# Fitting a minibinder to an aromatic and acidic surface

The site on this target, a DUF4178 domain-containing protein from Pseudomonas, posed a mixed chemical problem. Its strands offered aromatic and aliphatic side chains to be covered, while its loops presented aspartates and other polar groups that are costly to bury without a partner. A 79-residue minibinder had to accommodate both. All structures, and all judgments of whether an edit strengthened, weakened or preserved binding, were computed rather than measured.

Target sequence: MSSRHSPSPTRAVLDLQNARSLLGKRLSVLLHDQYYFNDEKNLGDIGSLEWRFGEGEVLSMYLLSDGERVGADLLPSDTPASFEIEPNVTCSWKRENLLAGLSATHLENTKICAVEGVLDSFNGQEPWLAGFRVTFETGDLLIYLNQGDDAVVLINALPPVSIGLETRFVTSI

Starting binder: MRYKRADVPFRVRVYLEEIENLEVFLRVDGSGEIDVEVIFEYEGRERVVDLTVVVEDLRRNPGSIARQILEEIRREIGR

Predicted starting complex, target first:
């Protein structure tokens, strides 16, 4: 039931609008906050992203805490501080070059030509913004996804498929 | 045994409007479980929720703990 006034944009609309600020920019470096548990790298979760361009321009991408959605904003973020939960149980984050870790540094200093939302829907239900797809001038694709609280990045690959799941790539919600 | 409070070192992204001043505290006692106390403001009132998570969830990733926290907040405020 809609109100008599237009509602504010949904969070996903704003997140996609923020992410699309990447369009036309040349990537300087793509950083991520890599999680370590007792100094062991978690290969299944690459954390939040910080896209850097020119002098001082940034875009942050991150998971929302619902296990399903992603978000983006134009603010830099700090790497979480390391802590010890109990003796010999240490959680830490290190800000690392994502593309170097993925053997994809050829994407550095390249122009971004498209930015799309990854919009998932299950069995015809209300869709959600599960990720972002970024296309570089090289023709390469990078997808950032929320996969059940794991942040994953796919290079030149499609999101996983499953029965009942429909994925669309959109430029607006 | 009373245990040290620790600042939450991982980011919790809460997307419910009207949630303010969210703080998360971890209490540990060496049992493999972590008591989590979440303090926030909703509709002008301070609210406190508690949950228990396992240390193994931190091994997998802290995002699963953030989701459990969000679920408890939603339960507390009825959303």
């Amino acid at each position: 039931m809609s109100s008599r006034h237009s509602p504010s944009p949904t969070r996903a609309v704003l997140d996609l609008q923020n992410a699309r600020s990447l369009l036309g920019k040349r990537l300087s470096v793509l950083l991520h906050d890599q999680y370590y548990f007792n100094d062991e790298k978690n290969l299944g979760d690459i954390g939040s992203l910080e896209w850097r361009f020119g002098e001082g321009e940034v875009l942050s991408m991150y998971l929302l805490s619902d296990g399903e959605r992603v978000g983006a904003d134009l603010l830099p973020s700090d790497t979480p501080a390391s802590f010890e939960i109990e003796p010999n149980v240490t959680c830490s984050w290190k800000r690392e070059n994502l593309l170097a870790g993925l053997s994809a540094t050829h994407l550095e200093n390249t122009k971004i030509c498209a930015v799309e939302g990854v919009l998932d829907s299950f069995n015809g239900q209300e869709p959600w913004l599960a990720g972002f797809r970024v296309t570089f001038e090289t023709g390469d694709l990078l997808i950032y996804l929320n996969q059940g609280d794991d942040a994953v990045v796919l290079i030149n690959a499609l999101p996983p498929v499953s029965i009942g799941l429909e994925t669309r790539f959109v430029t607006s919600i | 045994m009373r245990y040290k409070r620790a600042d939450v070192p991982f980011r919790v992204r809460v997307y419910l409007e009207e949630i303010e001043n969210l703080e998360v505290f971890l209490r540990v006692d060496g049992s493999g479980e972590i008591d989590v106390e979440v303090i926030f403001e909703y509709e002008g009132r301070e609210r406190v929720v508690d949950l228990t998570v396992v240390v193994e969830d931190l091994r997998r990733n802290p995002g699963s703990i953030a989701r459990q926290i969000l679920e408890e907040i939603r339960r507390e405020i009825g959303r």

In the starting model, binder Leu26, Val28 and Ile34 lay along target Phe83, Ile85 and Glu86. Binder Leu58, Arg59 and Pro62 covered an aromatic patch of target Tyr35, Phe37 and Trp93, while binder Asn61 and Arg67 met the aspartates. Below, residues belong to the binder unless marked as the target's.

## The acidic loop and the strand contacts

Round 1 tried Phe10Tyr+Asn61Asp, which was computed to be strongly unfavorable. Loop residue Asn61 had hydrogen-bonded to target Asp150 and the backbone of target Asp149, whereas Phe10 had no consistent partner. The variant could not be placed reliably. Replacing a hydrogen-bond donor with a negative charge beside those acids was the likely problem, although the edits were not separated.

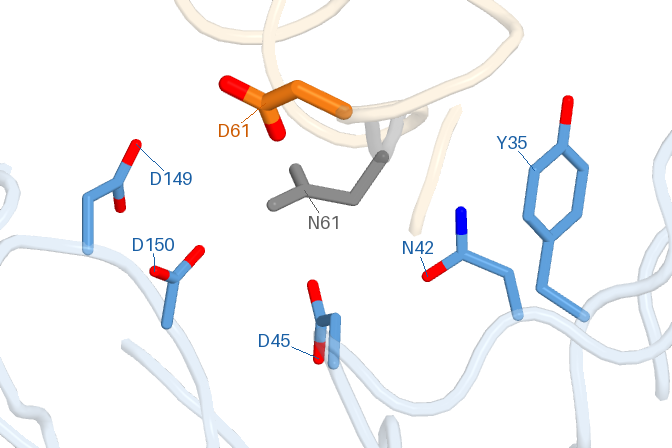
Asn61Asp near target Asn42, Asp149 and Asp150, with the old side chain gray, the new one orange and target residues blue. These views use one predicted model apiece and draw its polar contacts as dashes; the text counts only contacts that most of the models share.

Val28Asp, in round 2, came out behind the starting design in the prediction. On the first strand, valine had rested against target Ile85 and Glu86. Aspartate touched target Pro87 instead, and the binder shifted. A carboxylate was probably a poor match for a hydrophobic side chain and a neighboring acid.

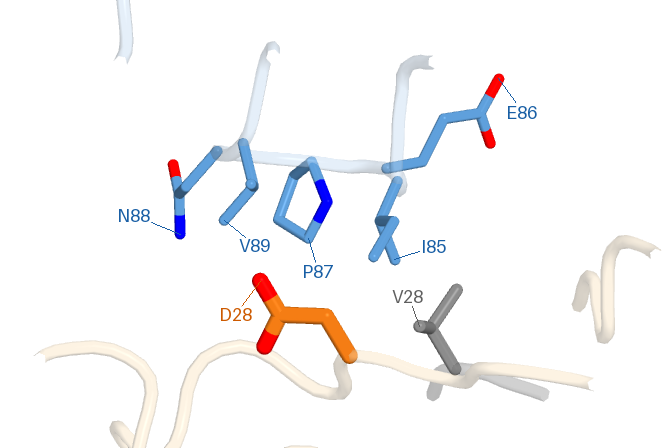
Val28Asp beside target Ile85, Glu86 and Pro87.

## Around target Ser65

For Arg13Tyr+Ser31Arg in round 3, the predicted effect was neutral, and the pair was not kept. Tyrosine preserved the hydrogen bond from the loop's backbone to target Ser65 but gave up arginine's packing against target Tyr62. Loop position 31 had no lasting contact with either side chain. The binder moved and Leu58 left target Ile85, apparently at little net cost.

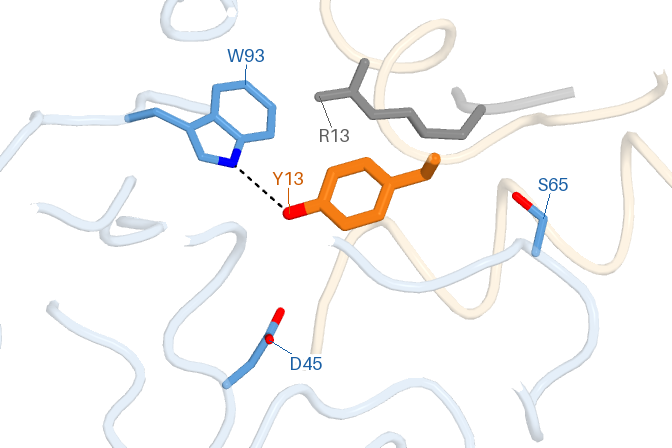
Arg13Tyr with target Asp45, Ser65 and Trp93, the old binder superimposed on the new pose.

Round 4, Arg13Phe+Leu70Lys, came out far behind in the prediction. Leu70, on the second helix, had leaned against target Ser65 and Asp66, and the variant gave no trustworthy arrangement to compare. Since position 13 had just accepted a similar ring, suspicion fell on the lysine, which may have lacked leucine's compact nonpolar fit.

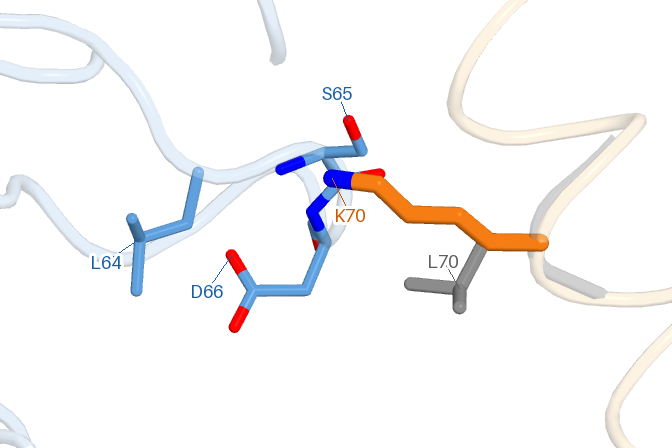
Leu70Lys near target Leu64, Ser65 and Asp66, the variant superimposed on the earlier design's pose.

## The helices and the aromatic patch

Round 5 introduced Arg59Trp+Pro62Trp, and the predicted effect was strongly negative. Arg59 on the first helix had lain against target Phe37, and Pro62 on the second against target Tyr35 and Trp93. No convincing complex emerged. The indoles may have been too bulky for a patch that was already covered.

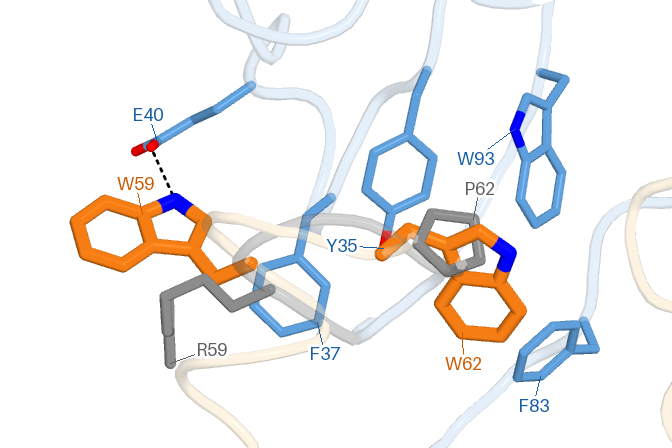
Arg59Trp+Pro62Trp among target Tyr35, Phe37 and Trp93.

Arg60Leu+Pro62Ala was computed to be unfavorable in round 6. Leu60 retained arginine's backbone hydrogen bond to target Asn42. Ala62 still touched target Tyr35 and Trp93 and added a backbone hydrogen bond to target Asp45. However, the binder shifted, separating Leu58 from target Ile85 and breaking the bond from Asn61 to the backbone of target Asp149. Losing proline's rigidity or arginine's charge could each have contributed.

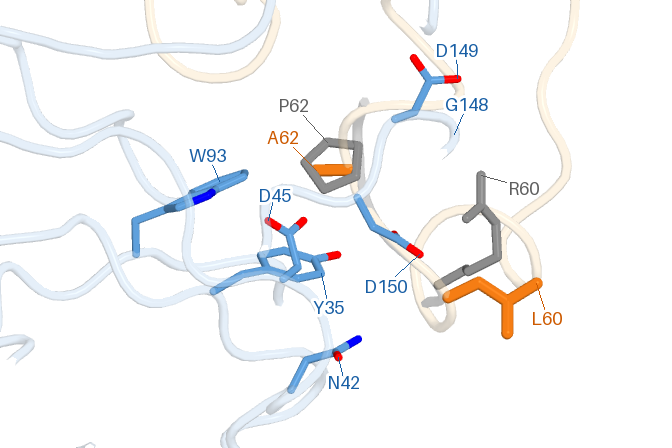
Arg60Leu+Pro62Ala with target Tyr35, Asn42, Asp45 and Trp93.

In round 7, Asp50Arg+Val55Leu came out ahead in the prediction and became the best design so far. Val55, on the first helix, had only grazed target Phe37, Glu86 and Val89, while the longer leucine settled against that valine. Elsewhere, Val8 gained target Pro80 and Phe10 gained target Phe83, though Leu58 lost target Ile85. Leucine's reach was a plausible explanation, but the charge reversal on the third strand could also have mattered, even though position 50 made no persistent contact before or after.

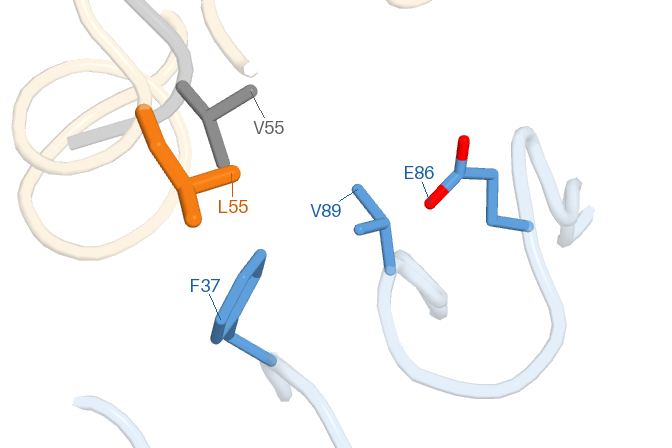
Val55Leu beside target Phe37, Glu86 and Val89.

Round 8 added Arg59Phe to that design, with a strongly negative predicted effect. Arginine had packed against target Phe37 while its backbone now hydrogen-bonded to target Asn42. With phenylalanine, the binder's position became uncertain. An aromatic neighbor evidently did not make a ring suitable here, suggesting that Trp59 could have contributed to the result of round 5.

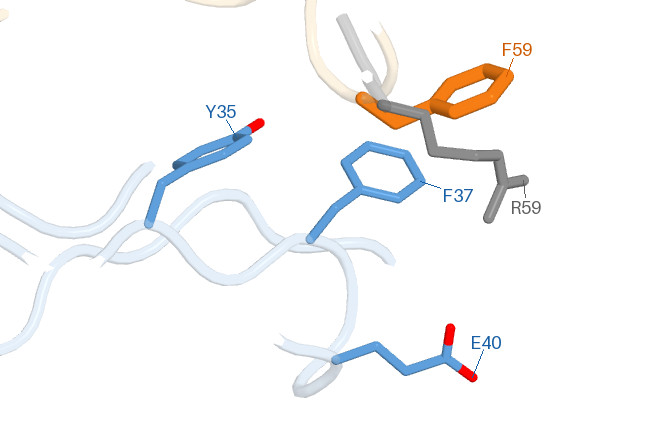
Arg59Phe near target Tyr35, Phe37 and Glu40.

Leu70Phe came out level in the prediction in round 9 and was not carried forward. The ring touched target Ser65 and Asp66, where leucine in this design reached only the serine. Phe10 gained target Trp93 as Pro9 lost it, and Arg67 reached target Gly67. Meanwhile Val8 left target Pro80 and Arg59 lost its bond to target Asn42, so gains and losses seemed to cancel.

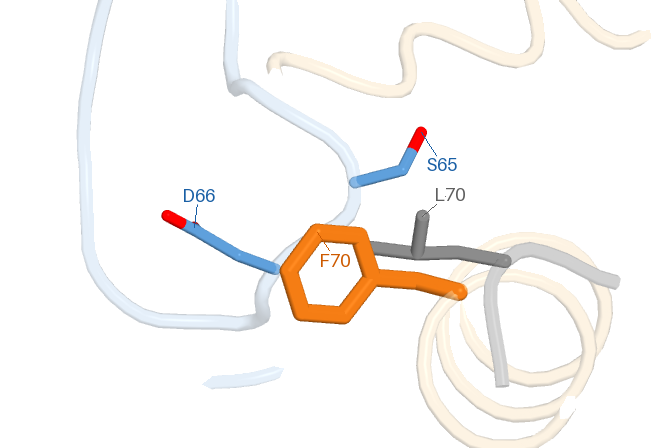
Leu70Phe beside target Ser65 and Asp66.

## The polar loops and their arginine partners

Round 10 paired Arg13Trp+Gly63Asn and was computed to be about neutral, leaving the best design so far unchanged. Tryptophan kept arginine's contact with target Tyr62 but lost target Leu64 and the hydrogen bonding to target Ser65. On the second helix, where glycine had scarcely reached target Asp149, Asn63 bonded to that residue's backbone and to target Asp45. These additions may have offset the losses, which also included Pro9 against target Phe83 and the bond from Arg59 to target Asn42.

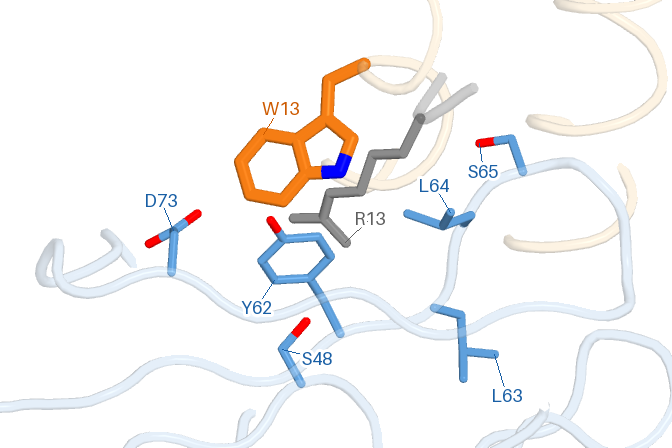
Arg13Trp with target Tyr62, Leu64 and Ser65.

The predicted effect of Arg59Gln, in round 11, was negative. Glutamine still lay against target Phe37, but the backbone bond to target Asn42 disappeared, and Val8 and Pro9 lost target Pro80 and Trp93, respectively. Together with the aromatic replacements, this suggested that arginine's combination of length, flexibility and charge suited the position.

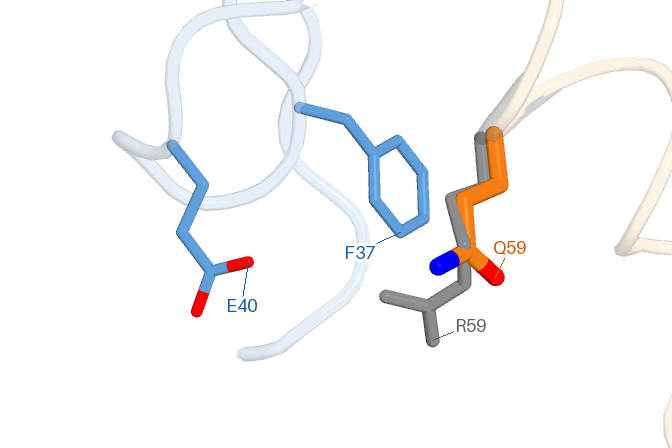
Arg59Gln near target Phe37 and Glu40.

Arg13Gln+Arg60Ile came out behind in the prediction in round 12. Gln13 preserved the contacts with target Tyr62 and Ser65, though not target Leu64. Ile60 only brushed target Asn42, and both it and Arg59 lost their backbone bonds to that residue. A beta-branched side chain may have disturbed the end of the first helix, but neither edit was tested alone.

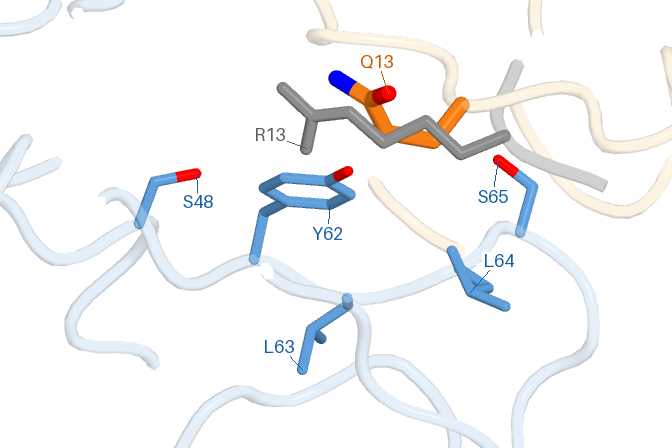
Arg13Gln beside target Tyr62, Leu64 and Ser65.

Round 13 brought Ile34Phe+Arg67Tyr, computed to be highly unfavorable. Arg67 had reached from the second helix across target Ser65 and Asp66 and formed a salt bridge with target Asp149. Ile34, on the second strand, had only skimmed target Ile85. The variant had no dependable placement. Removing the charge was an obvious suspect, although the larger ring at 34 might also have strained the binder's fold.

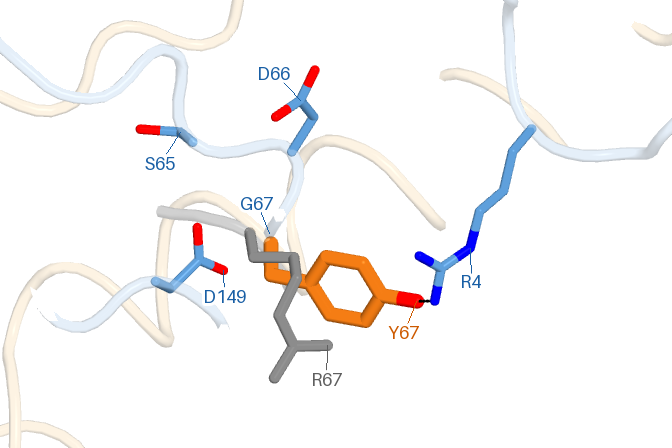
Arg67Tyr among target Ser65, Asp66 and Asp149.

## The first strand and the amino-terminal loop

In round 14, Leu26Met was computed to be favorable and joined the best design so far. Both side chains packed against target Phe83 and Ile85, so the contact changes lay elsewhere. Lys4 reached target Ile85, and Asp7 touched target Pro80 and hydrogen-bonded to the backbone of target Ala81. In exchange, Val8 left target Pro80, and Pro9 and Phe10 left target Phe83. Flexible, unbranched methionine perhaps allowed this loop to settle differently.

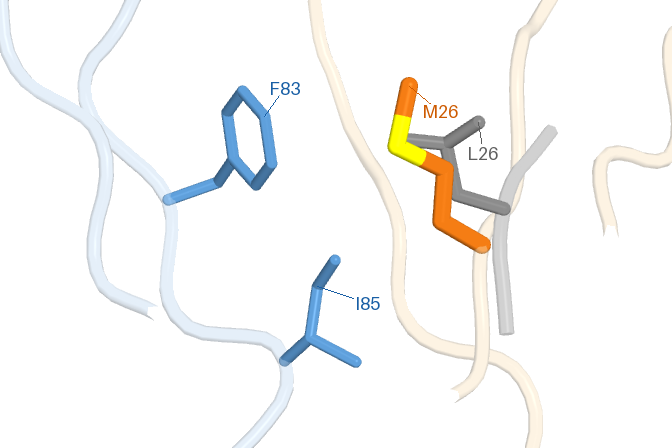
Leu26Met with target Phe83 and Ile85.

Round 15 repeated Val28Asp on the Met26 design, and the predicted effect was negative. Aspartate exchanged valine's contact with target Glu86 for target Ile85 and Pro87. Lys4 moved off target Ile85 into a salt bridge with target Glu86, and Leu55 gained target Phe37. Even these additions apparently could not compensate for an acid at position 28.

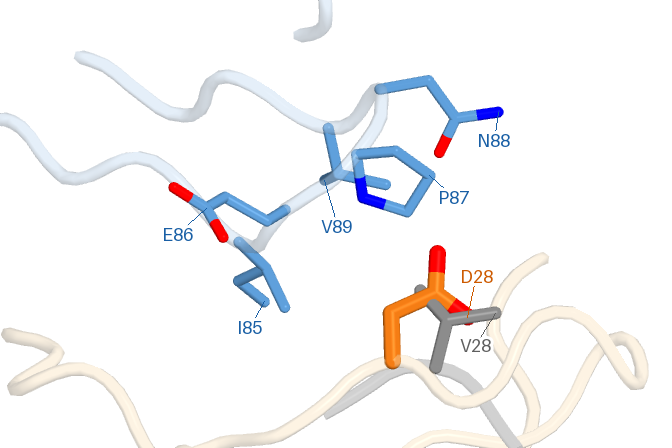
Val28Asp near target Ile85, Glu86 and Pro87.

With Met26Phe, round 16 came out far behind in the prediction. Phenylalanine retained target Phe83 and Ile85 as partners, but the binder shifted, bringing Val28 onto target Ile85 and taking Tyr15 off target Leu64. Leucine, methionine and phenylalanine all touched the same residues, so shape and flexibility probably distinguished them.

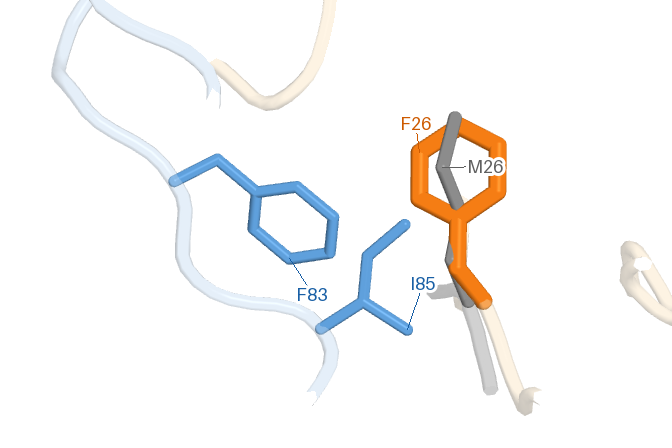
Met26Phe beside target Phe83 and Ile85.

Arg11Met+Ser64Asn had a strongly negative predicted effect in round 17. The binder's loop residue Arg11 had rested on target Tyr62, whereas methionine merely grazed target Ser65. Position 64, on the second helix, remained at the fringe of target Asp149. The binder moved, and Arg67 lost its packing against target Asp66 and Asp149. Either edit could have caused that displacement.

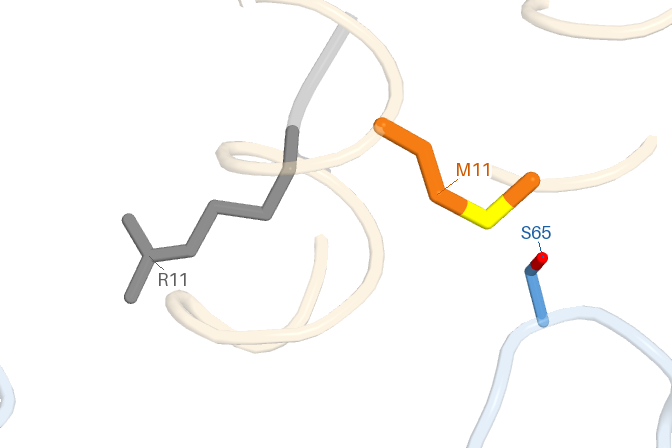
Arg11Met near target Ser65, the old binder superimposed on the new pose.

## The whole interface

The best design overall came from round 14 and carried Leu26Met+Asp50Arg+Val55Leu. It came out far ahead of the start in the prediction, with a confidently modelled interface.

Final binder: MRYKRADVPFRVRVYLEEIENLEVFMRVDGSGEIDVEVIFEYEGRERVVRLTVVLEDLRRNPGSIARQILEEIRREIGR

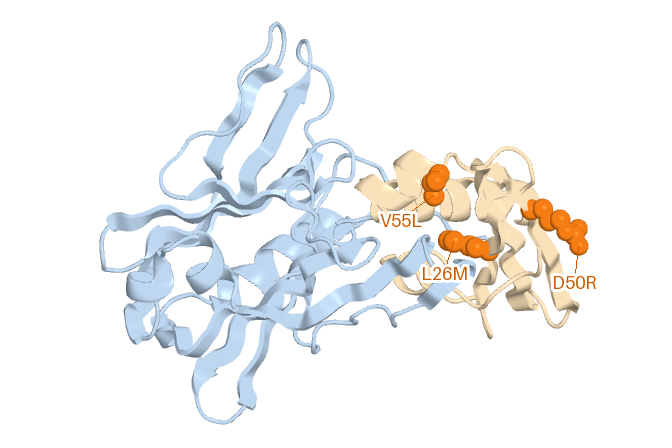
The final complex, with the target pale blue, the binder pale orange and side chains that differ from the start as orange spheres.

On the target's hydrophobic strands, the predictions favored nonpolar side chains of moderate size: methionine at 26 against target Phe83 and Ile85, and leucine at 55 against target Val89, the latter tested only together with Arg50. They preferred valine to aspartate at 28. Leu58, Arg59 and Pro62 covered the aromatic patch, with arginine favored over every replacement tried at 59.

Facing the target's acids, the favored design kept donors and positive charges: Arg60 in a salt bridge with target Asp150, Arg67 in another with target Asp149, and Asn61 hydrogen-bonding to both. Binder Arg11 stayed against target Tyr62. Position 13 appeared more tolerant, and position 70 accepted leucine or phenylalanine. The predictions argued most directly against aspartate at 28, phenylalanine at 26 or 59, and glutamine at 59. Less certainly, because the edits came in pairs, they disfavored an acid at 61, lysine at 70, and replacing Pro62 or the arginines at 11, 60 and 67.